# Fitting a helix against a heavy-metal-associated domain

An asparagine sits on a beta strand of our target, its side-chain amide able to both donate and accept hydrogen bonds. The target is a heavy-metal-associated domain-containing protein from Massilia, and the binder is a 73-residue miniprotein that meets it with its second helix.

Target sequence: MIHQNLQLAGVLDAAGVAKITKALRAIDGVAEAVASDGASRVGIVYDSDSTSAQEIAAVLERAGYPLHDKPKSGGGCCGACGGSGH

Starting binder: SPLSPEERAAEFLRILAEFRRAKGRGLSREELRRYKRRLSRFYSLFVENSRRYADLFWEYNDAYNYIDERLAQ

This is the structural model for those sequences.
Amino acid sequence: MIHQNLQLAGVLDAAGVAKITKALRAIDGVAEAVASDGASRVGIVYDSDSTSAQEIAAVLERAGYPLHDKPKSGGGCCGACGGSGH
Amino acid sequence: SPLSPEERAAEFLRILAEFRRAKGRGLSREELRRYKRRLSRFYSLFVENSRRYADLFWEYNDAYNYIDERLAQ
Repeated sequence: MIHQNLQLAGVLDAAGVAKITKALRAIDGVAEAVASDGASRVGIVYDSDSTSAQEIAAVLERAGYPLHDKPKSGGGCCGACGGSGH
Repeated sequence: SPLSPEERAAEFLRILAEFRRAKGRGLSREELRRYKRRLSRFYSLFVENSRRYADLFWEYNDAYNYIDERLAQ
């Protein structure tokens, strides 16, 4: 099982905690998801043979709680690099 | 008598601190497996008390992930 902490773009309230916990636990292969209101982190435990970091990120995005650092998906040729503050 | 959630949380923090010190010295594969077993005993504490111990669950996830990454090498 993969044990990982995820950084969200925004801060969770109690409704957000309930929503993402339910959505993540519904994914086949997710054993546990732990979040807290007032935080922007989610602890997750999942089976990498049944799901993936990309699927988990997609579920979070559809729930309205996208990750701070989204997995790359082959978008490097667009002009979207402008304004990145490395 | 069985340990309260608070006593279990304190025990977890003592083990985590021990693990962090051992990381500084370097860990053998046998030591990594032993720490993984010791830390895994606290999983039920975190899932049964997730609102109260979310921060500790996140520390647990970091330690567990570190151990698994090293054992996979």

All structures and binding outcomes here are computed, and none has been checked by experiment. Each design makes substitutions in the parent, meaning the best binder so far.

## The sheet around target Asn5

Problem: What do S50D, F57I and N61Y do together? Binder Ser50 touches target Val34, and binder Phe57 covers target Glu32, Val34, Gly43 and Val45. Binder Asn61 rests on target His3 and hydrogen bonds to target Asn5 and the backbone of Gln4 and Ile44.

Solution: The design is predicted to bind far worse, and it has no reliable placement on the target. Tyrosine probably cannot reproduce the small amide's hydrogen bonds, though any of the substitutions could be responsible.

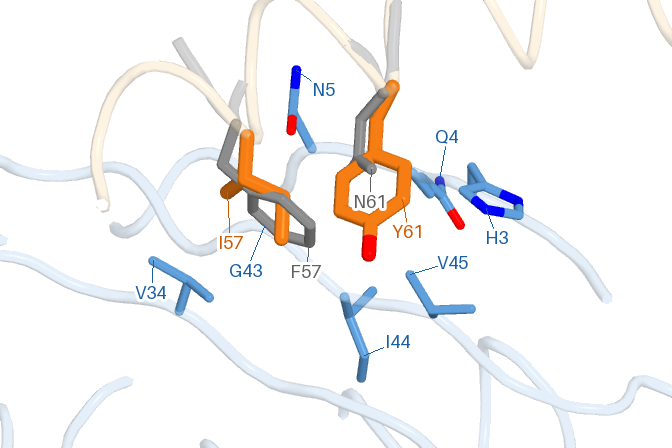
N61Y and F57I are overlaid on the parent's pose near target Asn5, Val34 and Ile44, with old side chains gray, new ones orange and target residues blue. In every panel, a dashed line is a polar contact in that particular model; the text follows the consensus of the predictions, so the two can differ.

Problem: How does the binder respond to F57E, D62E and Y64H? Its Phe57 lies across the sheet, its Asp62 hydrogen bonds to target Asn5, and its Tyr64 leans on target His3.

Solution: Computed binding goes down sharply, leaving the pose uncertain. A plausible cause is the carboxylate at binder position 57, which would sit among the target's valines and near its negative Glu32.

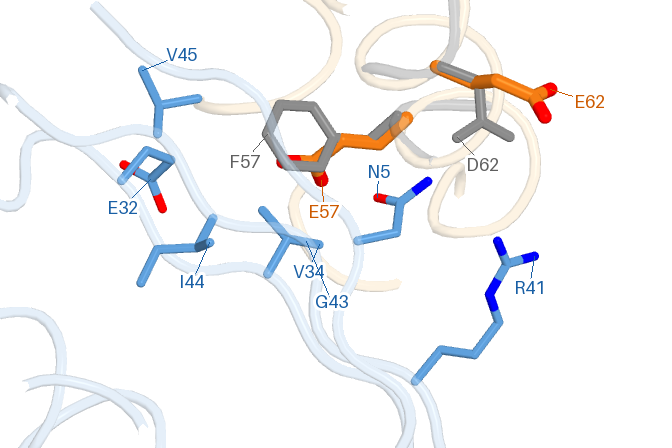
F57E and D62E are laid onto the parent's pose beside target Asn5, Glu32 and Val34.

Problem: What about V47H, N61Y and Y64L? Binder Val47 touches target Glu32, while binder Asn61 and Tyr64 both meet target His3, the asparagine also bonding to the strands.

Solution: This design is far inferior by the score and finds no convincing docking position. N61Y again accompanies a large loss, suggesting that a bulky ring fits poorly there, although it is not tested alone.

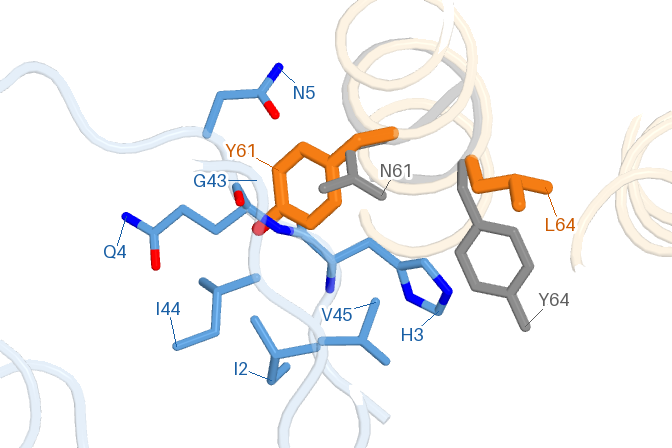
N61Y and Y64L appear on the parent's pose with target His3, Gln4 and Asn5.

Problem: Binder Tyr43, Val47 and Phe57 all contact target Glu32. What follows from Y43W, V47M and F57R?

Solution: The combination is predicted to be very harmful, and no dependable pose emerges. Arginine could in principle pair with the glutamate, but at binder position 57 it probably brings charge onto a largely nonpolar patch.

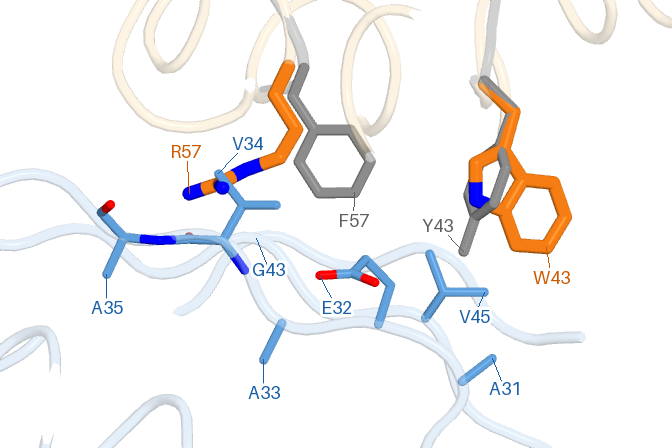
Y43W and F57R are superimposed on the parent's pose near target Glu32, Val34 and Val45.

Problem: What happens with W58Q and D62S? Binder Trp58 lies against target Asn5, Ala39 and Arg41 and hydrogen bonds to the backbone of target Val34. Its own backbone bonds to target Asn5, as does binder Asp62.

Solution: Predicted binding falls steeply, and the binder's position is unresolved. Losing a broad ring and a hydrogen-bonding carboxylate together may leave too little to hold this region. The starting binder remains the parent.

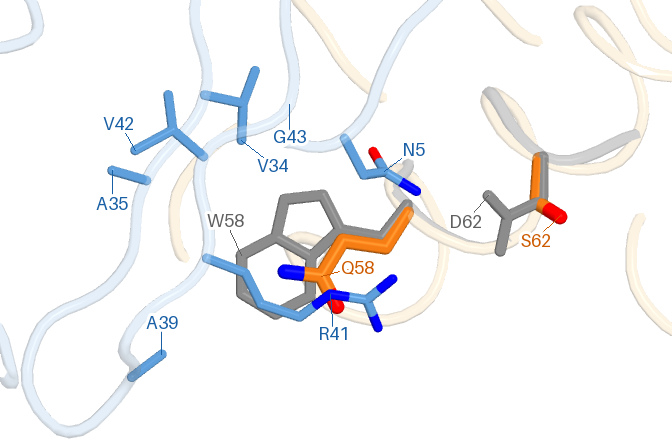
W58Q and D62S are placed on the parent's pose by target Asn5, Val34 and Arg41.

## The flank at target His3

Problem: How do Y64M, N65Q and D68N fare? Binder Tyr64 rests on target His3, while binder Asn65 and Asp68 only graze target His3 and Met1, respectively.

Solution: The design is predicted to bind better and becomes the parent. Binder Met64 keeps the contact with target His3, and binder Gln65 and Asn68 add faint contacts with target Gln4 and His3, respectively. Flexible methionine may settle more easily against the histidine, but the credit cannot be divided.

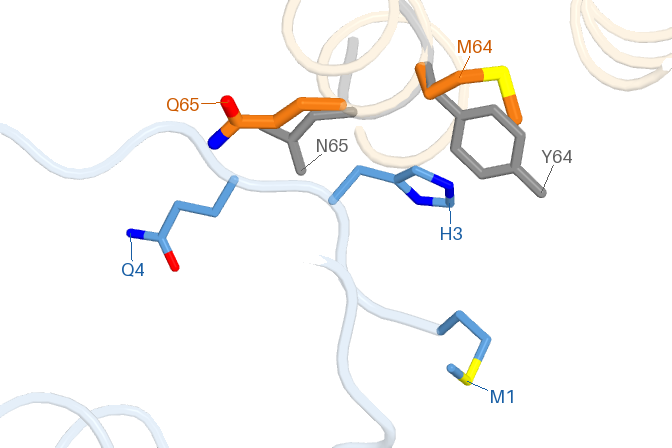
Y64M and N65Q are shown with target Met1, His3 and Gln4.

Problem: What is the effect of F46V, Y60G and D62N? Binder Phe46 has no lasting target contact, binder Tyr60 touches target His3, and binder Asp62 bonds to target Asn5.

Solution: By the score, the result is far inferior. Binder Asn62 keeps the hydrogen bond, but Gly60 loses hold of target His3, which binder Tyr43 now touches. Glycine removes a packing surface and tends to destabilize helices, so it is a reasonable suspect.

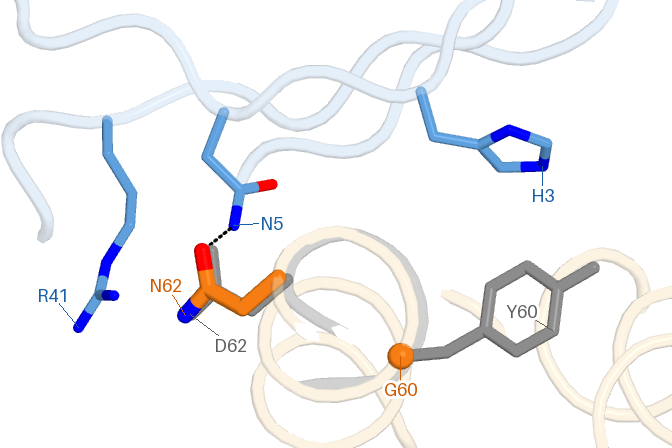
D62N and Y60G are drawn beside target His3, Asn5 and Arg41.

## Across target Glu32, Val34 and Arg41

Problem: Where do Y43L, S50A and W58F lead? Binder Tyr43 meets target Glu32, and binder Ser50 meets target Val34. In this parent, Trp58 spans target Asn5, Ala35, Ser36, Ala39 and Arg41.

Solution: The set is predicted to be harmless, with no clear gain, so the parent stays. Binder Leu43 shifts to target Val45, and binder Ala50 makes only glancing contacts. Binder Phe58 keeps the backbone bond to target Asn5 and lies on target Asn5, Arg41, Val42 and Gly43. That packing may offset losing tryptophan's hydrogen bond to target Val34.

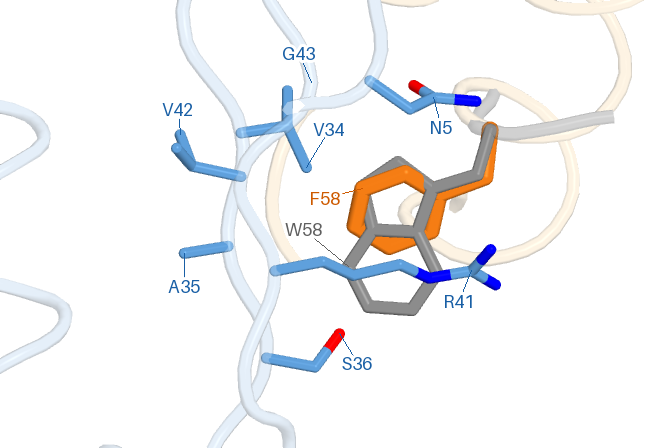
W58F is seen among target Asn5, Arg41, Val42 and Gly43.

Problem: What comes of V47I, D62H and N68H? Binder Val47 contacts target Glu32, binder Asp62 bonds to target Asn5, and binder Asn68 brushes target Met1.

Solution: Computed binding drops a long way. Binder Ile47 still touches target Glu32, but binder His62 hardly reaches target Asn5. Binder Phe57 also loses target Glu32, and binder Trp58 loses its bond to target Val34. The missing hydrogen bond at binder position 62 may loosen the neighboring rings.

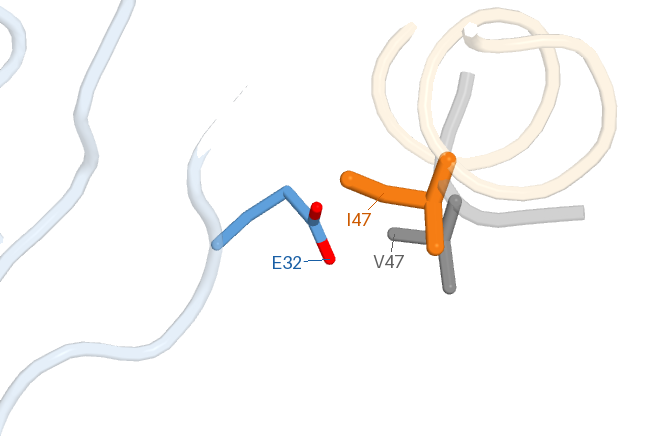
V47I is shown next to target Glu32.

Problem: How does the parent take A54L, F57L and D62E? Its Ala54 skims target Val34, Ala35 and Ser36, its Phe57 covers the patch around target Gly43, and its Asp62 bonds to target Asn5.

Solution: Much worse binding is predicted, without a trustworthy pose. Binder Leu54 might crowd the target loop, Leu57 lacks a flat ring, and Glu62 might overreach its partner, but these possibilities cannot be separated.

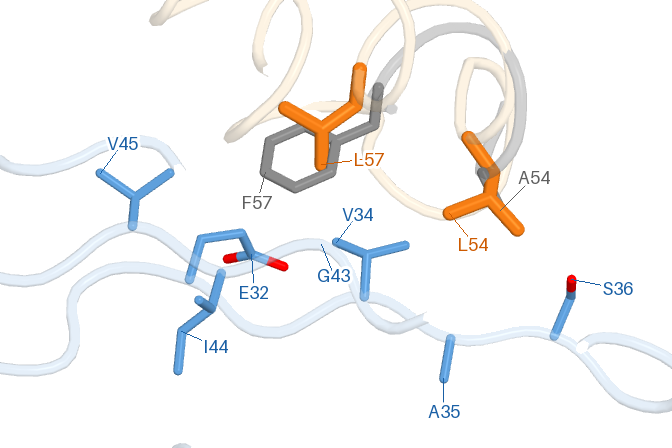
F57L and A54L appear with target Val34, Ala35, Ser36 and Gly43.

Problem: What if Y43R accompanies W58F? Binder Tyr43 lies against target Glu32, and binder Trp58 stretches from target Asn5 to the loop around Ser36.

Solution: Computed binding goes up, and both substitutions pass into the parent. Binder Arg43 forms a salt bridge with target Glu32, binder Phe58 sits as it did alongside Y43L and S50A, and binder Asn61 gains packing against target Gln4. Since that earlier set was neutral, the charge pair is a likely contributor, though no design isolates it.

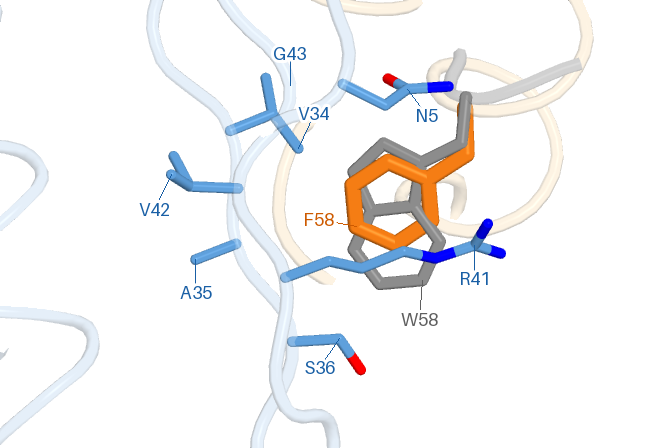
W58F is pictured against target Asn5, Val34, Arg41 and Val42.

Problem: What do S50E, F57L and M64H change? Binder Ser50 and Phe57 share target Val34, the ring also reaching target Glu32, Gly43 and Val45. Binder Met64 touches target His3.

Solution: They are predicted to be strongly harmful. Binder His64 keeps its contact, but Glu50 disengages and Leu57 reaches only target Val34 and Gly43. Binder Ala54 gains packing on target Val34 and binder Asp55 a bond to target Ser36, while binder Arg51 comes close to target Arg25. Reduced coverage and repulsion between the arginines may outweigh those gains.

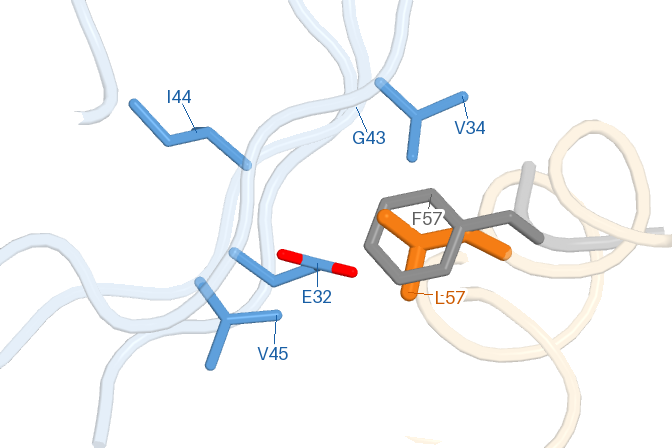
F57L is shown over target Glu32, Val34, Gly43 and Val45.

Problem: How do R43M, A54R and F58E compare? Binder Arg43 pairs with target Glu32, binder Ala54 touches target Ser36, and binder Phe58 covers target Asn5 and Arg41 through Gly43.

Solution: The design is far inferior by the score, with no settled arrangement on the target. Methionine cannot form the salt bridge, arginine may be too large beside the loop, and glutamate probably replaces the ring's packing poorly.

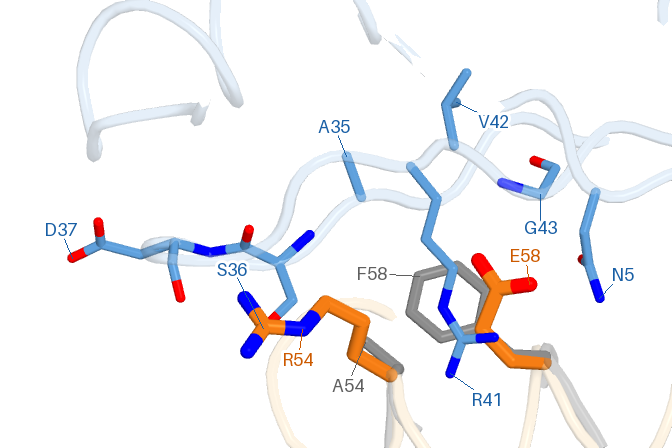
F58E and A54R are overlaid on the parent's pose near target Asn5, Ser36 and Arg41.

## Around and along the contact helix

Problem: Binder Ser4, in a loop, and Glu30, in the second helix, make no persistent target contact. What do S4P and E30R do?

Solution: Computed binding is essentially unchanged, and the parent is retained. Neither new residue engages the target, which probably explains the indifference.

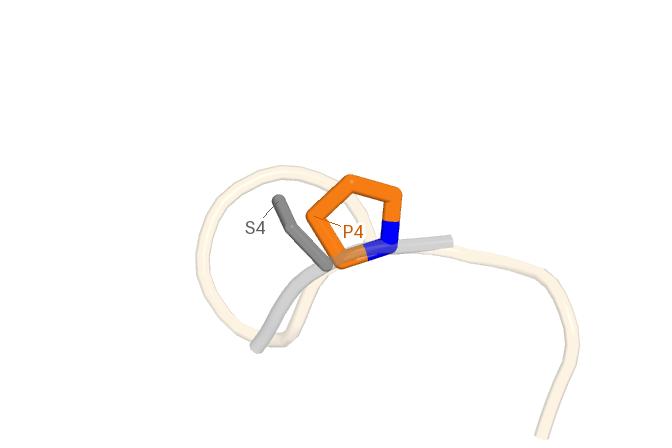
S4P is shown with no target residue near enough to draw.

Problem: And what of E30R, R34M and F46L? Binder Glu30, Arg34 and Phe46 all belong to the second helix, and none consistently touches the target.

Solution: This design is superior by the score and becomes the parent. The new side chains also stay off the target, while binder Phe57 loses its packing on target Val45 and binder Asn61 its packing on target Gln4. The contacts do not explain the gain.

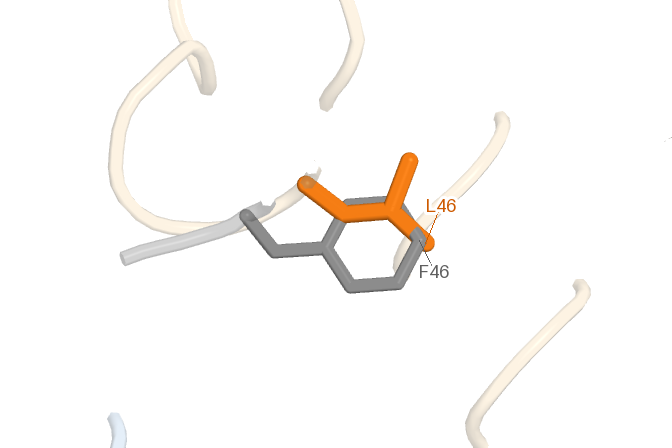
F46L appears without any target residue in drawing range.

Problem: What results from D55V and F57W? In this parent, Asp55 forms a salt bridge with target Arg41, and binder Phe57 rests on target Val34 and Gly43.

Solution: The pair is predicted to bind far worse and is not kept. Binder Trp57 adds contacts with target Glu32 and Val45 and a hydrogen bond to the backbone of target Gly43, but binder Val55 lets go of the target. The lost salt bridge, or strain from the larger ring, may cost more than the extra contacts provide.

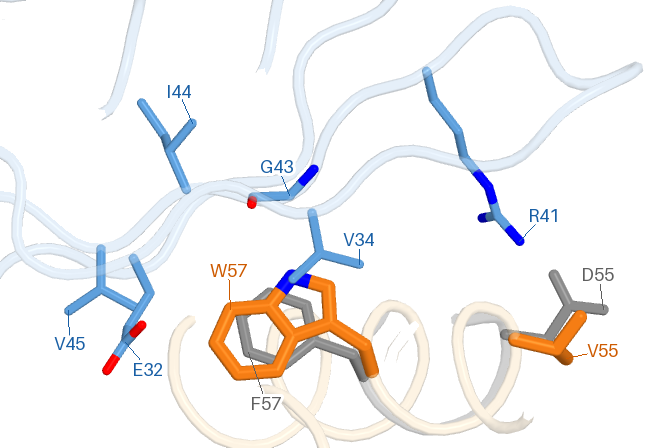
F57W and D55V are drawn with target Glu32, Val34, Arg41 and Gly43.

## What this surface wants

The best design carries E30R, R34M, Y43R, F46L, W58F, Y64M, N65Q and D68N, and it is predicted to bind far better than the starting binder.

Final binder: SPLSPEERAAEFLRILAEFRRAKGRGLSRRELRMYKRRLSRFRSLLVENSRRYADLFFEYNDAMQYINERLAQ

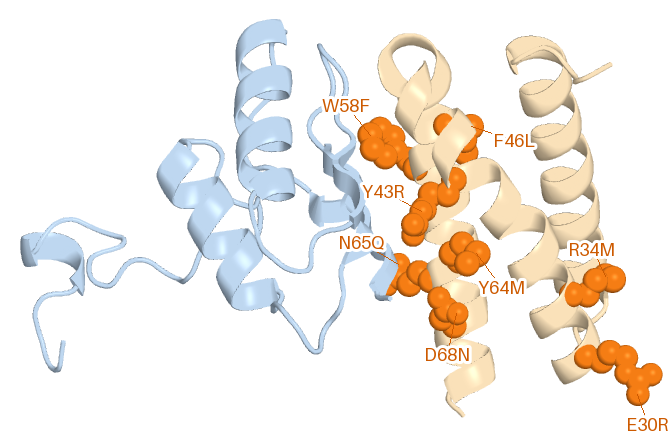
The whole final complex shows the target in pale blue and the binder in pale orange, with side chains that differ from the start as orange spheres.

The predictions favor an aromatic center beside short polar side chains. Binder Phe57 covers target Val34 and Gly43, with phenylalanine or tryptophan next to it at position 58. Binder Asn61 and Asp62 hydrogen bond to target Asn5, and the binder's asparagine also reaches the strand backbone.

Around that center, they favor complementary charges: binder Arg43 for target Glu32, and binder Asp55 for target Arg41. Binder Tyr60 and Met64 supply packing against target His3, while the binder's Val47, Ser50 and Ala54 remain compact.

The predictions argue against replacing binder Phe57, putting tyrosine at 61 or glycine at 60, removing the ring at 58, or altering Asp62. Each of those substitutions comes bundled with others, so these are cautions drawn from combinations.